# Nanobody variants against an aspartate carbamoyltransferase regulatory chain

The target is the regulatory chain of aspartate carbamoyltransferase from *Aeropyrum pernix* (UniProt Q9YBD5). Its binding site spans helices, a short stretch of strand and adjoining loops.

Target sequence: MEGEGLLVRKIRSGVVIDHIPPGRAFTMLKALGLLPPRGYRWRIAVVINAESSKLGRKDILKIEGYKPRQRDLEVLGIIAPGATFNVIEDYKVVEKVKLKLPEESQGVLRCPNPTCITRKEREKAVSKMVLVSQDPPAYRCVYCGTTVMGDEIHDLISP

Starting nanobody sequence: EVQLVESGGGVVQPGGSLRLSCAASGFWFSEYAMSWVRQAPGKGPEWVSSIYSNNGRTWYADSVKGRFTISRDNSKNTLYLQMNSLRPEDTALYYCAKDVSSWEKHDWSSQGTLVTVSS

Structure prediction before any mutation:
Amino acid sequence: MEGEGLLVRKIRSGVVIDHIPPGRAFTMLKALGLLPPRGYRWRIAVVINAESSKLGRKDILKIEGYKPRQRDLEVLGIIAPGATFNVIEDYKVVEKVKLKLPEESQGVLRCPNPTCITRKEREKAVSKMVLVSQDPPAYRCVYCGTTVMGDEIHDLISP
Amino acid sequence: EVQLVESGGGVVQPGGSLRLSCAASGFWFSEYAMSWVRQAPGKGPEWVSSIYSNNGRTWYADSVKGRFTISRDNSKNTLYLQMNSLRPEDTALYYCAKDVSSWEKHDWSSQGTLVTVSS
């Protein structure tokens, strides 16, 4: 419903992420590599703290012209499980995905231990983090056993 | 443009203290984990410490744990490293870095600040 007018105009193509828990929209932009300096190549609209019948309050993110990669769904699922990811073409939703925490993350979620073998660039070991709790979200590194939980996980998403 | 500028280095005797600062601009400082890395002459880079953005959890290399304290002041966009009980092996060029990645030099400051610990 466009009740009291549109908060942001419809986009012809790109991505709309709806039902984002309040405060997570900029975390998503950071994780997608869309904050300055790189993000100024896209037309981006961010709605903070809008009313939501589903959540009470929500953030909304619209990225015009953005072509999502497979890892983008994993990244965004780590940040805001339960949010709705919409792919837009010709002003219409052509794909709709409910984001969720991945059971495993390889190469996307880094180990929190900076001395882990997977954090050394000259080592070719790719990170592998396994989900150990849904609420609060928590992951454990398969190589060194270090656990990360909650919002700290967001600092560990690879650029 | 992202800028990271360190200061506070100098010459100090073993057992002494120094406090390094890193002034940040051009990005949302409070939203990023930050790190200190160092490079001694003729040696490869060594991660020293990191501080996370959300809950402020800190991590230290075993070689500095108990002697160094990382901190940040988000209102001043400044990262700090308090270095106590300095040893000759702490002699190095110290860099601050955006993110927890200690191995990607494009995240490092360009100049570094030199710390020399000698008797």
């Amino acid at each position: 419903m466009e009740g009291e007018g549109l908060l942001v105009r419809k986009i012809r193509s790109g991505v709309v992420i709806d039902h984002i828990p309040p405060g997570r929209a900029f975390t998503m932009l950071k994780a997608l590599g869309l904050l300055p300096p790189r993000g100024y190549r896209w037309r981006i609209a961010v709605v903070i703290n809008a009313e939501s019948s589903k959540l009470g309050r929500k953030d909304i993110l619209k990225i015009e012209g953005y072509k999502p990669r497979q890892r983008d769904l994993e990244v965004l699922g780590i940040i805001a499980p339960g949010a709705t990811f919409n792919v837009i073409e010709d002003y219409k939703v052509v794909e709709k995905v409910k984001l969720k925490l991945p059971e495993e993350s390889q190469g996307v979620l880094r180990c929190p231990n900076p001395t882990c073998i997977t954090r050394k660039e000259r080592e070719k070991a790719v990170s592998k983090m396994v989900l150990v709790s849904q609420d609060p979200p928590a992951y454990r590194c398969v190589y060194c056993g270090t656990t990360v939980m909650g919002d700290e996980i967001h600092d560990l998403i690879s650029p | 443009e992202v800028q990271l500028v360190e200061s506070g280095g100098g010459v100090v005797q073993p057992g002494g203290s120094l406090r390094l600062s890193c002034a940040a601009s051009g990005f949302w400082f409070s939203e990023y984990a930050m790190s200190w890395v160092r490079q001694a002459p003729g040696k490869g880079p060594e991660w020293v410490s990191s501080i996370y953005s959300n809950n402020g959890r800190t991590w230290y290399a075993d070689s500095v744990k108990g002697r160094f304290t990382i901190s940040r002041d988000n209102s001043k966009n400044t990262l700090y490293l308090q270095m106590n009980s300095l040893r000759p092996e702490d002699t190095a060029l110290y860099y601050c870095a955006k993110d927890v990645s200690s191995w990607e030099k494009h995240d490092w400051s360009s100049q570094g600040t030199l710390v020399t610990v000698s008797s």

Residues are numbered sequentially along each chain, not by an antibody scheme. On the target, one helical stretch presents Phe26, Thr27 and Lys30, and another presents the acidic Asp151, Glu152 and Asp155 beside Leu156. A loop contributes Arg110, Pro112, Pro114 and Arg119.

All structures and binding changes described here are computed predictions, not experimental observations. Each mutant is built from and compared with the parent, meaning the best design up to that point.

## 1. Glu31Gln and Ala33Lys

In the starting binder, Glu31 forms a backbone hydrogen bond to target Lys30, and Ala33 rests against target Asp155. Replacing them with glutamine and lysine is predicted to impair binding. The mutant cannot be placed reliably on the target, so its contacts offer no explanation. Lysine may be too long for the space at position 33, but neither mutation is tested alone.

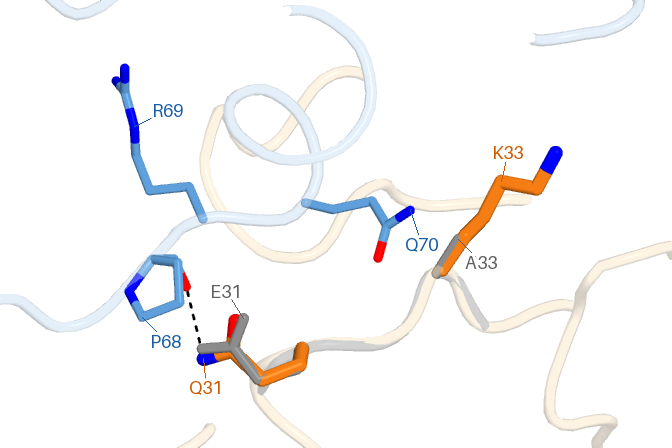
Glu31Gln and Ala33Lys near target Pro68, Arg69 and Gln70, with the parent overlaid on the mutant's pose, old side chains in gray, new ones in orange and target residues in blue. Throughout, dashed lines are the polar contacts of just the one model drawn; the description keeps to bonds found in a majority of the models.

## 2. Ser53Asn and Val100Leu

Binder Ser53 hydrogen-bonds to target Asp155 through both backbone and side chain, while Val100 only grazes target Arg110, Arg119, Asp155 and Leu156. With asparagine and leucine in their places, the modelled interface deteriorates. No dependable binding mode emerges. Disturbing the serine's close polar fit is a plausible cause, although the leucine could also contribute.

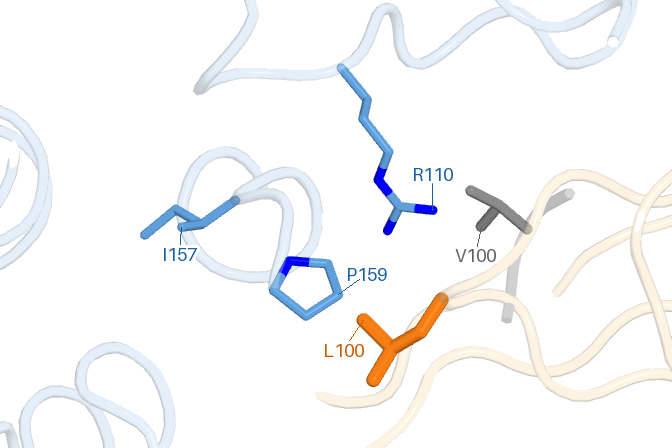
Val100Leu near target Arg110, Ile157 and Pro159, with the parent overlaid on the mutant's pose.

## 3. Glu31Asp and Val100Trp

This mutant shortens binder Glu31, whose backbone bonds to target Lys30, and puts tryptophan in place of the loosely engaged Val100. Predicted binding is impaired, and the starting design remains the parent. The mutant's placement is uncertain. The indole ring may be too bulky, but its effect cannot be separated from that of the aspartate.

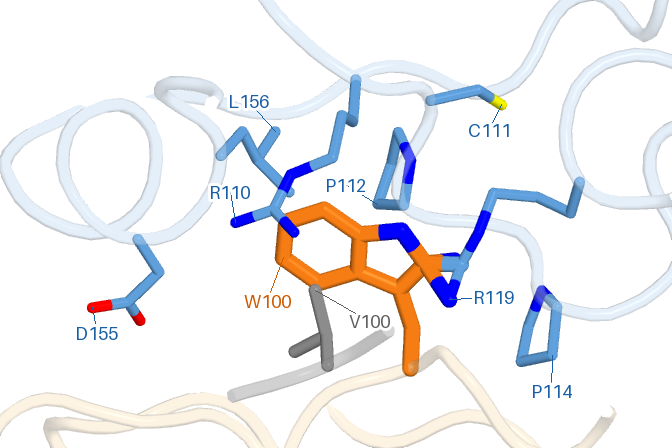
Val100Trp among target Arg110, Pro112, Arg119, Asp155 and Leu156.

## 4. Trp59Met and Val100Phe

Binder Trp59, which lies against target Pro112, Asn113 and Pro114, becomes methionine, and Val100, at the edge of contact, becomes phenylalanine. The modelled interface improves, and both mutations are carried forward.

Phe100 packs against target Asp155 and Leu156 and makes a backbone hydrogen bond to Arg119. Met59 only brushes target Pro112, while binder Trp103 gains contact with Pro114. The phenyl ring probably fills space that valine leaves open, though the gain belongs to the pair of mutations.

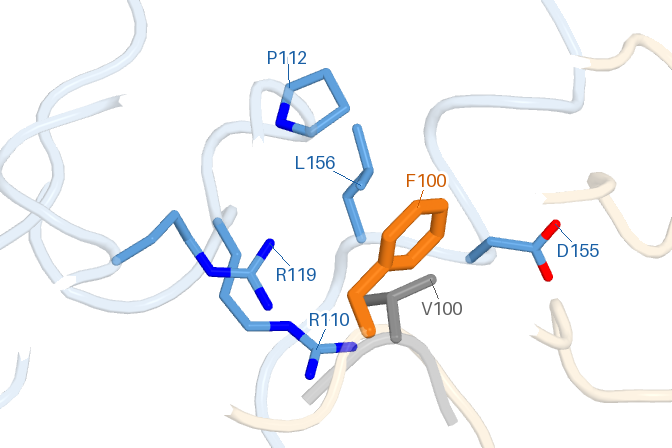
Val100Phe among target Arg110, Pro112, Arg119, Asp155 and Leu156.

## 5. Phe100Lys

Lysine replaces binder Phe100, exchanging the ring that lies on target Asp155 and Leu156 for a flexible, positively charged chain. The mutation is predicted to impair binding severely, and no reliable pose results. A possible charge pairing with Asp155 apparently cannot substitute for nonpolar packing, and the nearby target arginines may repel the lysine.

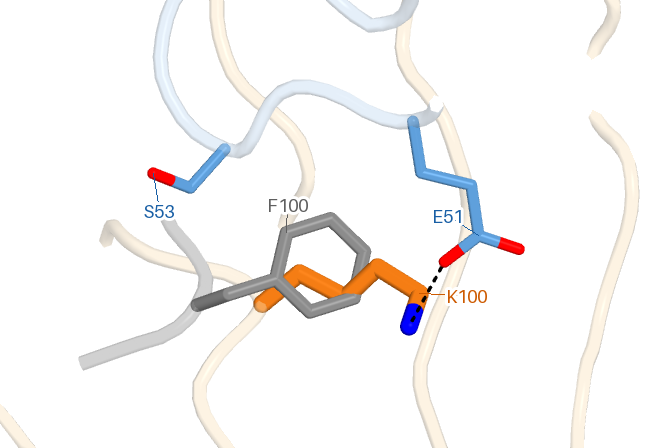
Phe100Lys near target Glu51 and Ser53, with the parent overlaid on the mutant's pose.

## 6. Phe100Gln

The same ring, beside target Asp155 and Leu156, now gives way to a neutral, polar glutamine. The modelled interface deteriorates sharply, again without a trustworthy pose. Because glutamine is uncharged, repulsion alone is unlikely to explain both results. Loss of the hydrophobic ring is the simpler inference, and Phe100 stays.

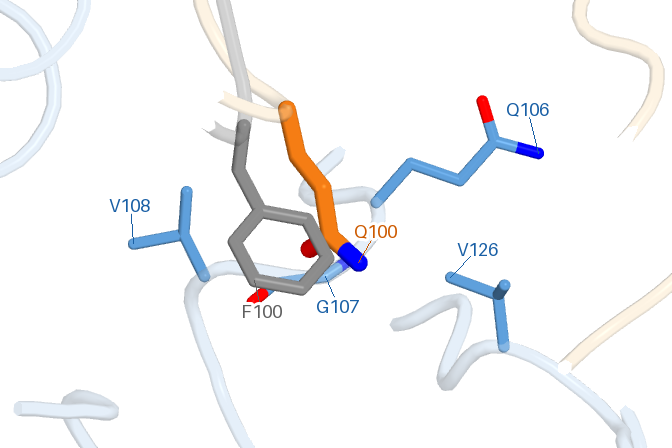
Phe100Gln near target Gln106, Gly107, Val108 and Val126, with the parent overlaid on the mutant's pose.

## 7. Ser101Tyr

Binder Ser101, which makes only glancing contact with target Arg119, is changed to tyrosine. Predicted binding improves greatly, and this mutant becomes the parent.

Tyr101 hydrogen-bonds to the backbone of target Arg110 and packs against Arg110, Arg119 and Leu156. Binder Glu104 gains salt bridges to both arginines, while binder Asp99 loses its bridge to Arg110 and Trp103 leaves target Pro114. Tyrosine likely suits this spot because its ring can lie along arginine and leucine side chains while its hydroxyl reaches a polar partner.

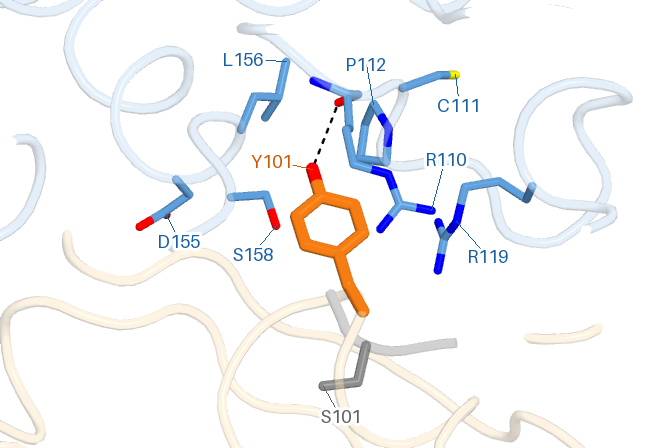
Ser101Tyr among target Arg110, Pro112, Arg119 and Leu156.

## 8. Met59Val

Binder Met59, lightly touching target Pro112, is replaced by the shorter, branched valine. The modelled interface deteriorates, so methionine is retained.

Val59 has no lasting target contact, and binder Phe100 loses its packing against target Pro112, Asp155 and Leu156. Gains elsewhere, including a restored salt bridge from binder Asp99 to target Arg110, do not compensate. Methionine may therefore matter indirectly, by helping to keep Phe100 seated.

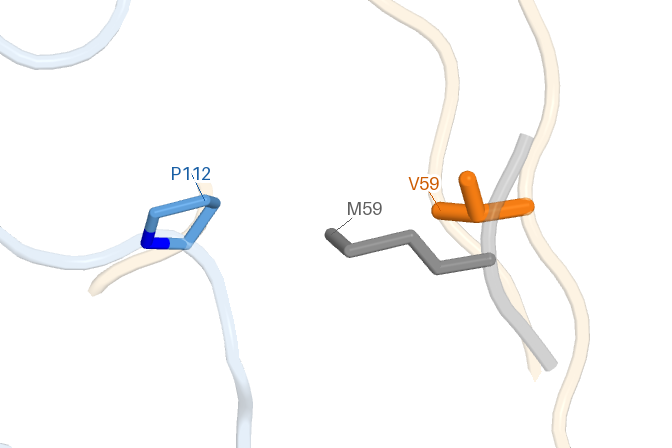
Met59Val beside target Pro112.

## 9. Asn55Ser

Binder Asn55 rests against target Glu152 and hydrogen-bonds to it. Substituting serine is predicted to improve binding, and the mutation is carried forward. Ser55 keeps the same interactions, so the contacts do not explain the gain. A compact hydroxyl may simply meet the carboxylate with less strain than an amide does.

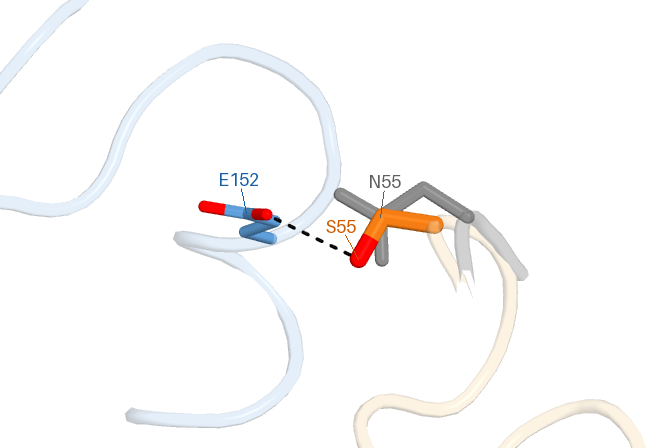
Asn55Ser beside target Glu152.

## 10. Tyr52Gly

Binder Tyr52 lies across target Val148, Glu152 and Asp155, and glycine removes its side chain entirely. The result is a large deterioration of the modelled interface, with no well-defined pose. The ring probably supplies central packing between the target's strand and helix, and glycine may also loosen the binder loop that carries Ser53 and Ser55.

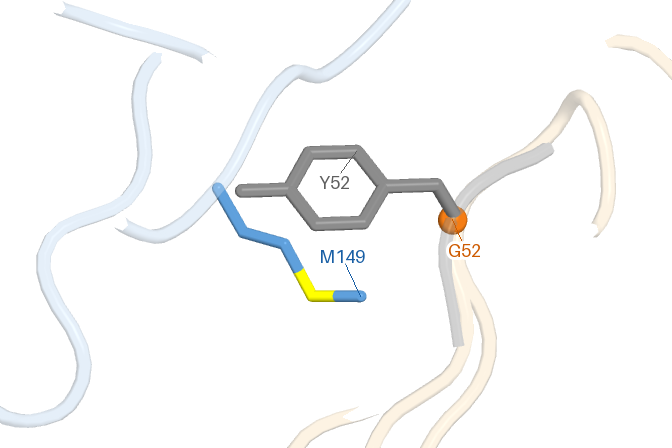
Tyr52Gly near target Met149, with the parent overlaid on the mutant's pose.

## 11. Ala33Thr

Threonine adds a hydroxyl and a methyl group to binder Ala33, which sits against target Asp155. This is predicted to impair binding strongly.

Thr33 hydrogen-bonds to Asp155, but the binder shifts. Its Asn54 gains hydrogen bonds to target Asp155 and the Asp151 backbone, whereas its Glu31 and Arg57 lose theirs to target Thr27 and the Thr147 backbone. Binder Met59 also loses its packing on Pro112. The branched side chain seems to crowd a tight space, at a cost that the new hydrogen bonds do not repay.

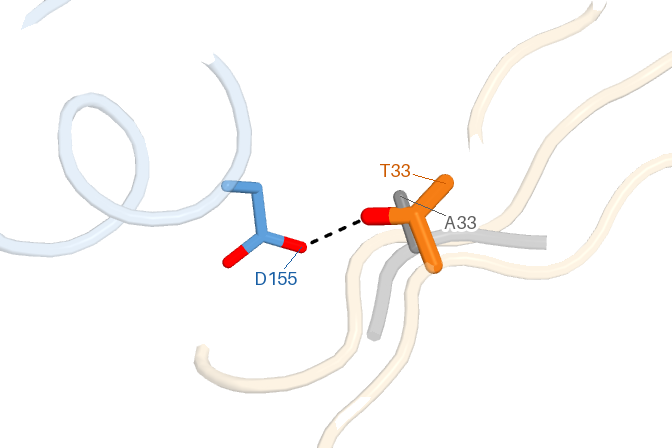
Ala33Thr beside target Asp155.

## 12. Glu31Leu

In the parent, binder Glu31 contacts and hydrogen-bonds to target Thr27, and its backbone bonds to Lys30. Leucine at this position leaves predicted binding essentially unchanged and is not adopted.

Leu31 keeps the backbone bond and packs against target Phe26 and Leu35 instead of Thr27. Elsewhere, binder Asn54 and Arg57 gain packing on target Asp151 and Glu152, and Arg57 loses its bond to Thr147. The added packing appears to offset the lost polar contacts.

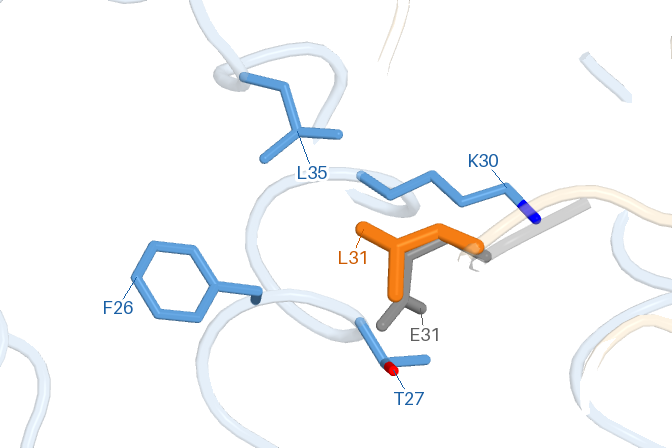
Glu31Leu among target Phe26, Thr27, Lys30 and Leu35.

## 13. Ala33Tyr and Arg57Ala

Binder Ala33, next to target Asp155, is enlarged to tyrosine. Binder Arg57, which forms a salt bridge with target Glu152 and a hydrogen bond to the Thr147 backbone, is trimmed to alanine. The modelled interface deteriorates greatly, and the binder has no convincing placement. Crowding at position 33 would agree with the threonine and lysine mutants, but removing the arginine could matter as much.

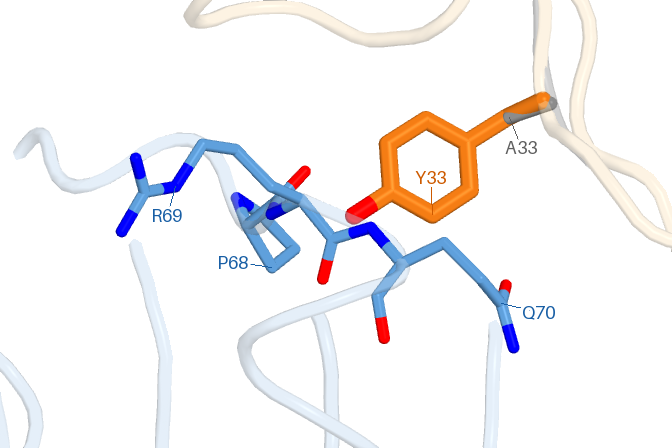
Ala33Tyr near target Pro68, Arg69 and Gln70, with the parent overlaid on the mutant's pose.

## 14. Glu31His and Ser55His

Histidine replaces both binder Glu31, which engages target Thr27 and Lys30, and binder Ser55, which hydrogen-bonds to target Glu152. Together the mutations are predicted to impair binding.

His31 retains only the backbone bond to Lys30, and His55 scarcely reaches Glu152. Binder Asn54 gains packing and a hydrogen bond at target Asp151. The lost side-chain hydrogen bonds probably outweigh this, though each mutation's share is unresolved.

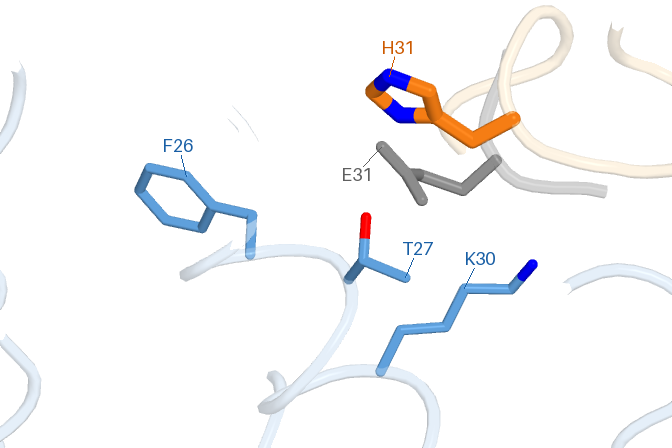
Glu31His among target Phe26, Thr27 and Lys30.

## Resulting design and site preferences

The best design is mutant 9, which carries Asn55Ser, Trp59Met, Val100Phe and Ser101Tyr. Its interface is modelled with confidence, and its predicted binding is much improved over the start.

Final sequence: EVQLVESGGGVVQPGGSLRLSCAASGFWFSEYAMSWVRQAPGKGPEWVSSIYSNSGRTMYADSVKGRFTISRDNSKNTLYLQMNSLRPEDTALYYCAKDFYSWEKHDWSSQGTLVTVSS

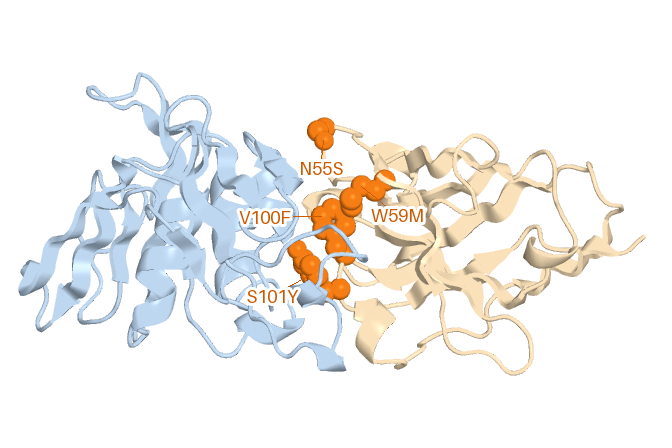
The final complex, with the target in pale blue, the binder in pale orange and side chains that differ from the start as orange spheres.

The predictions favor aromatic residues at binder positions 100 and 101, between the target's arginine-bearing loop and Leu156. Phenylalanine provides packing, tyrosine adds hydrogen bonds to the target backbone, and the binder's acidic Glu104 complements Arg110 and Arg119. Facing the target's acidic helix, the preferred binder keeps the Tyr52 ring, a small Ala33, compact hydroxyls at 53 and 55, and a positive Arg57, although positions 53 and 57 are never varied alone. Methionine is preferred to valine at 59, while position 31 accepts either glutamate or leucine.

The predictions argue against lysine or glutamine at binder position 100, removing the ring at 52, and enlarging residue 33, even when the larger side chain offers a new hydrogen bond.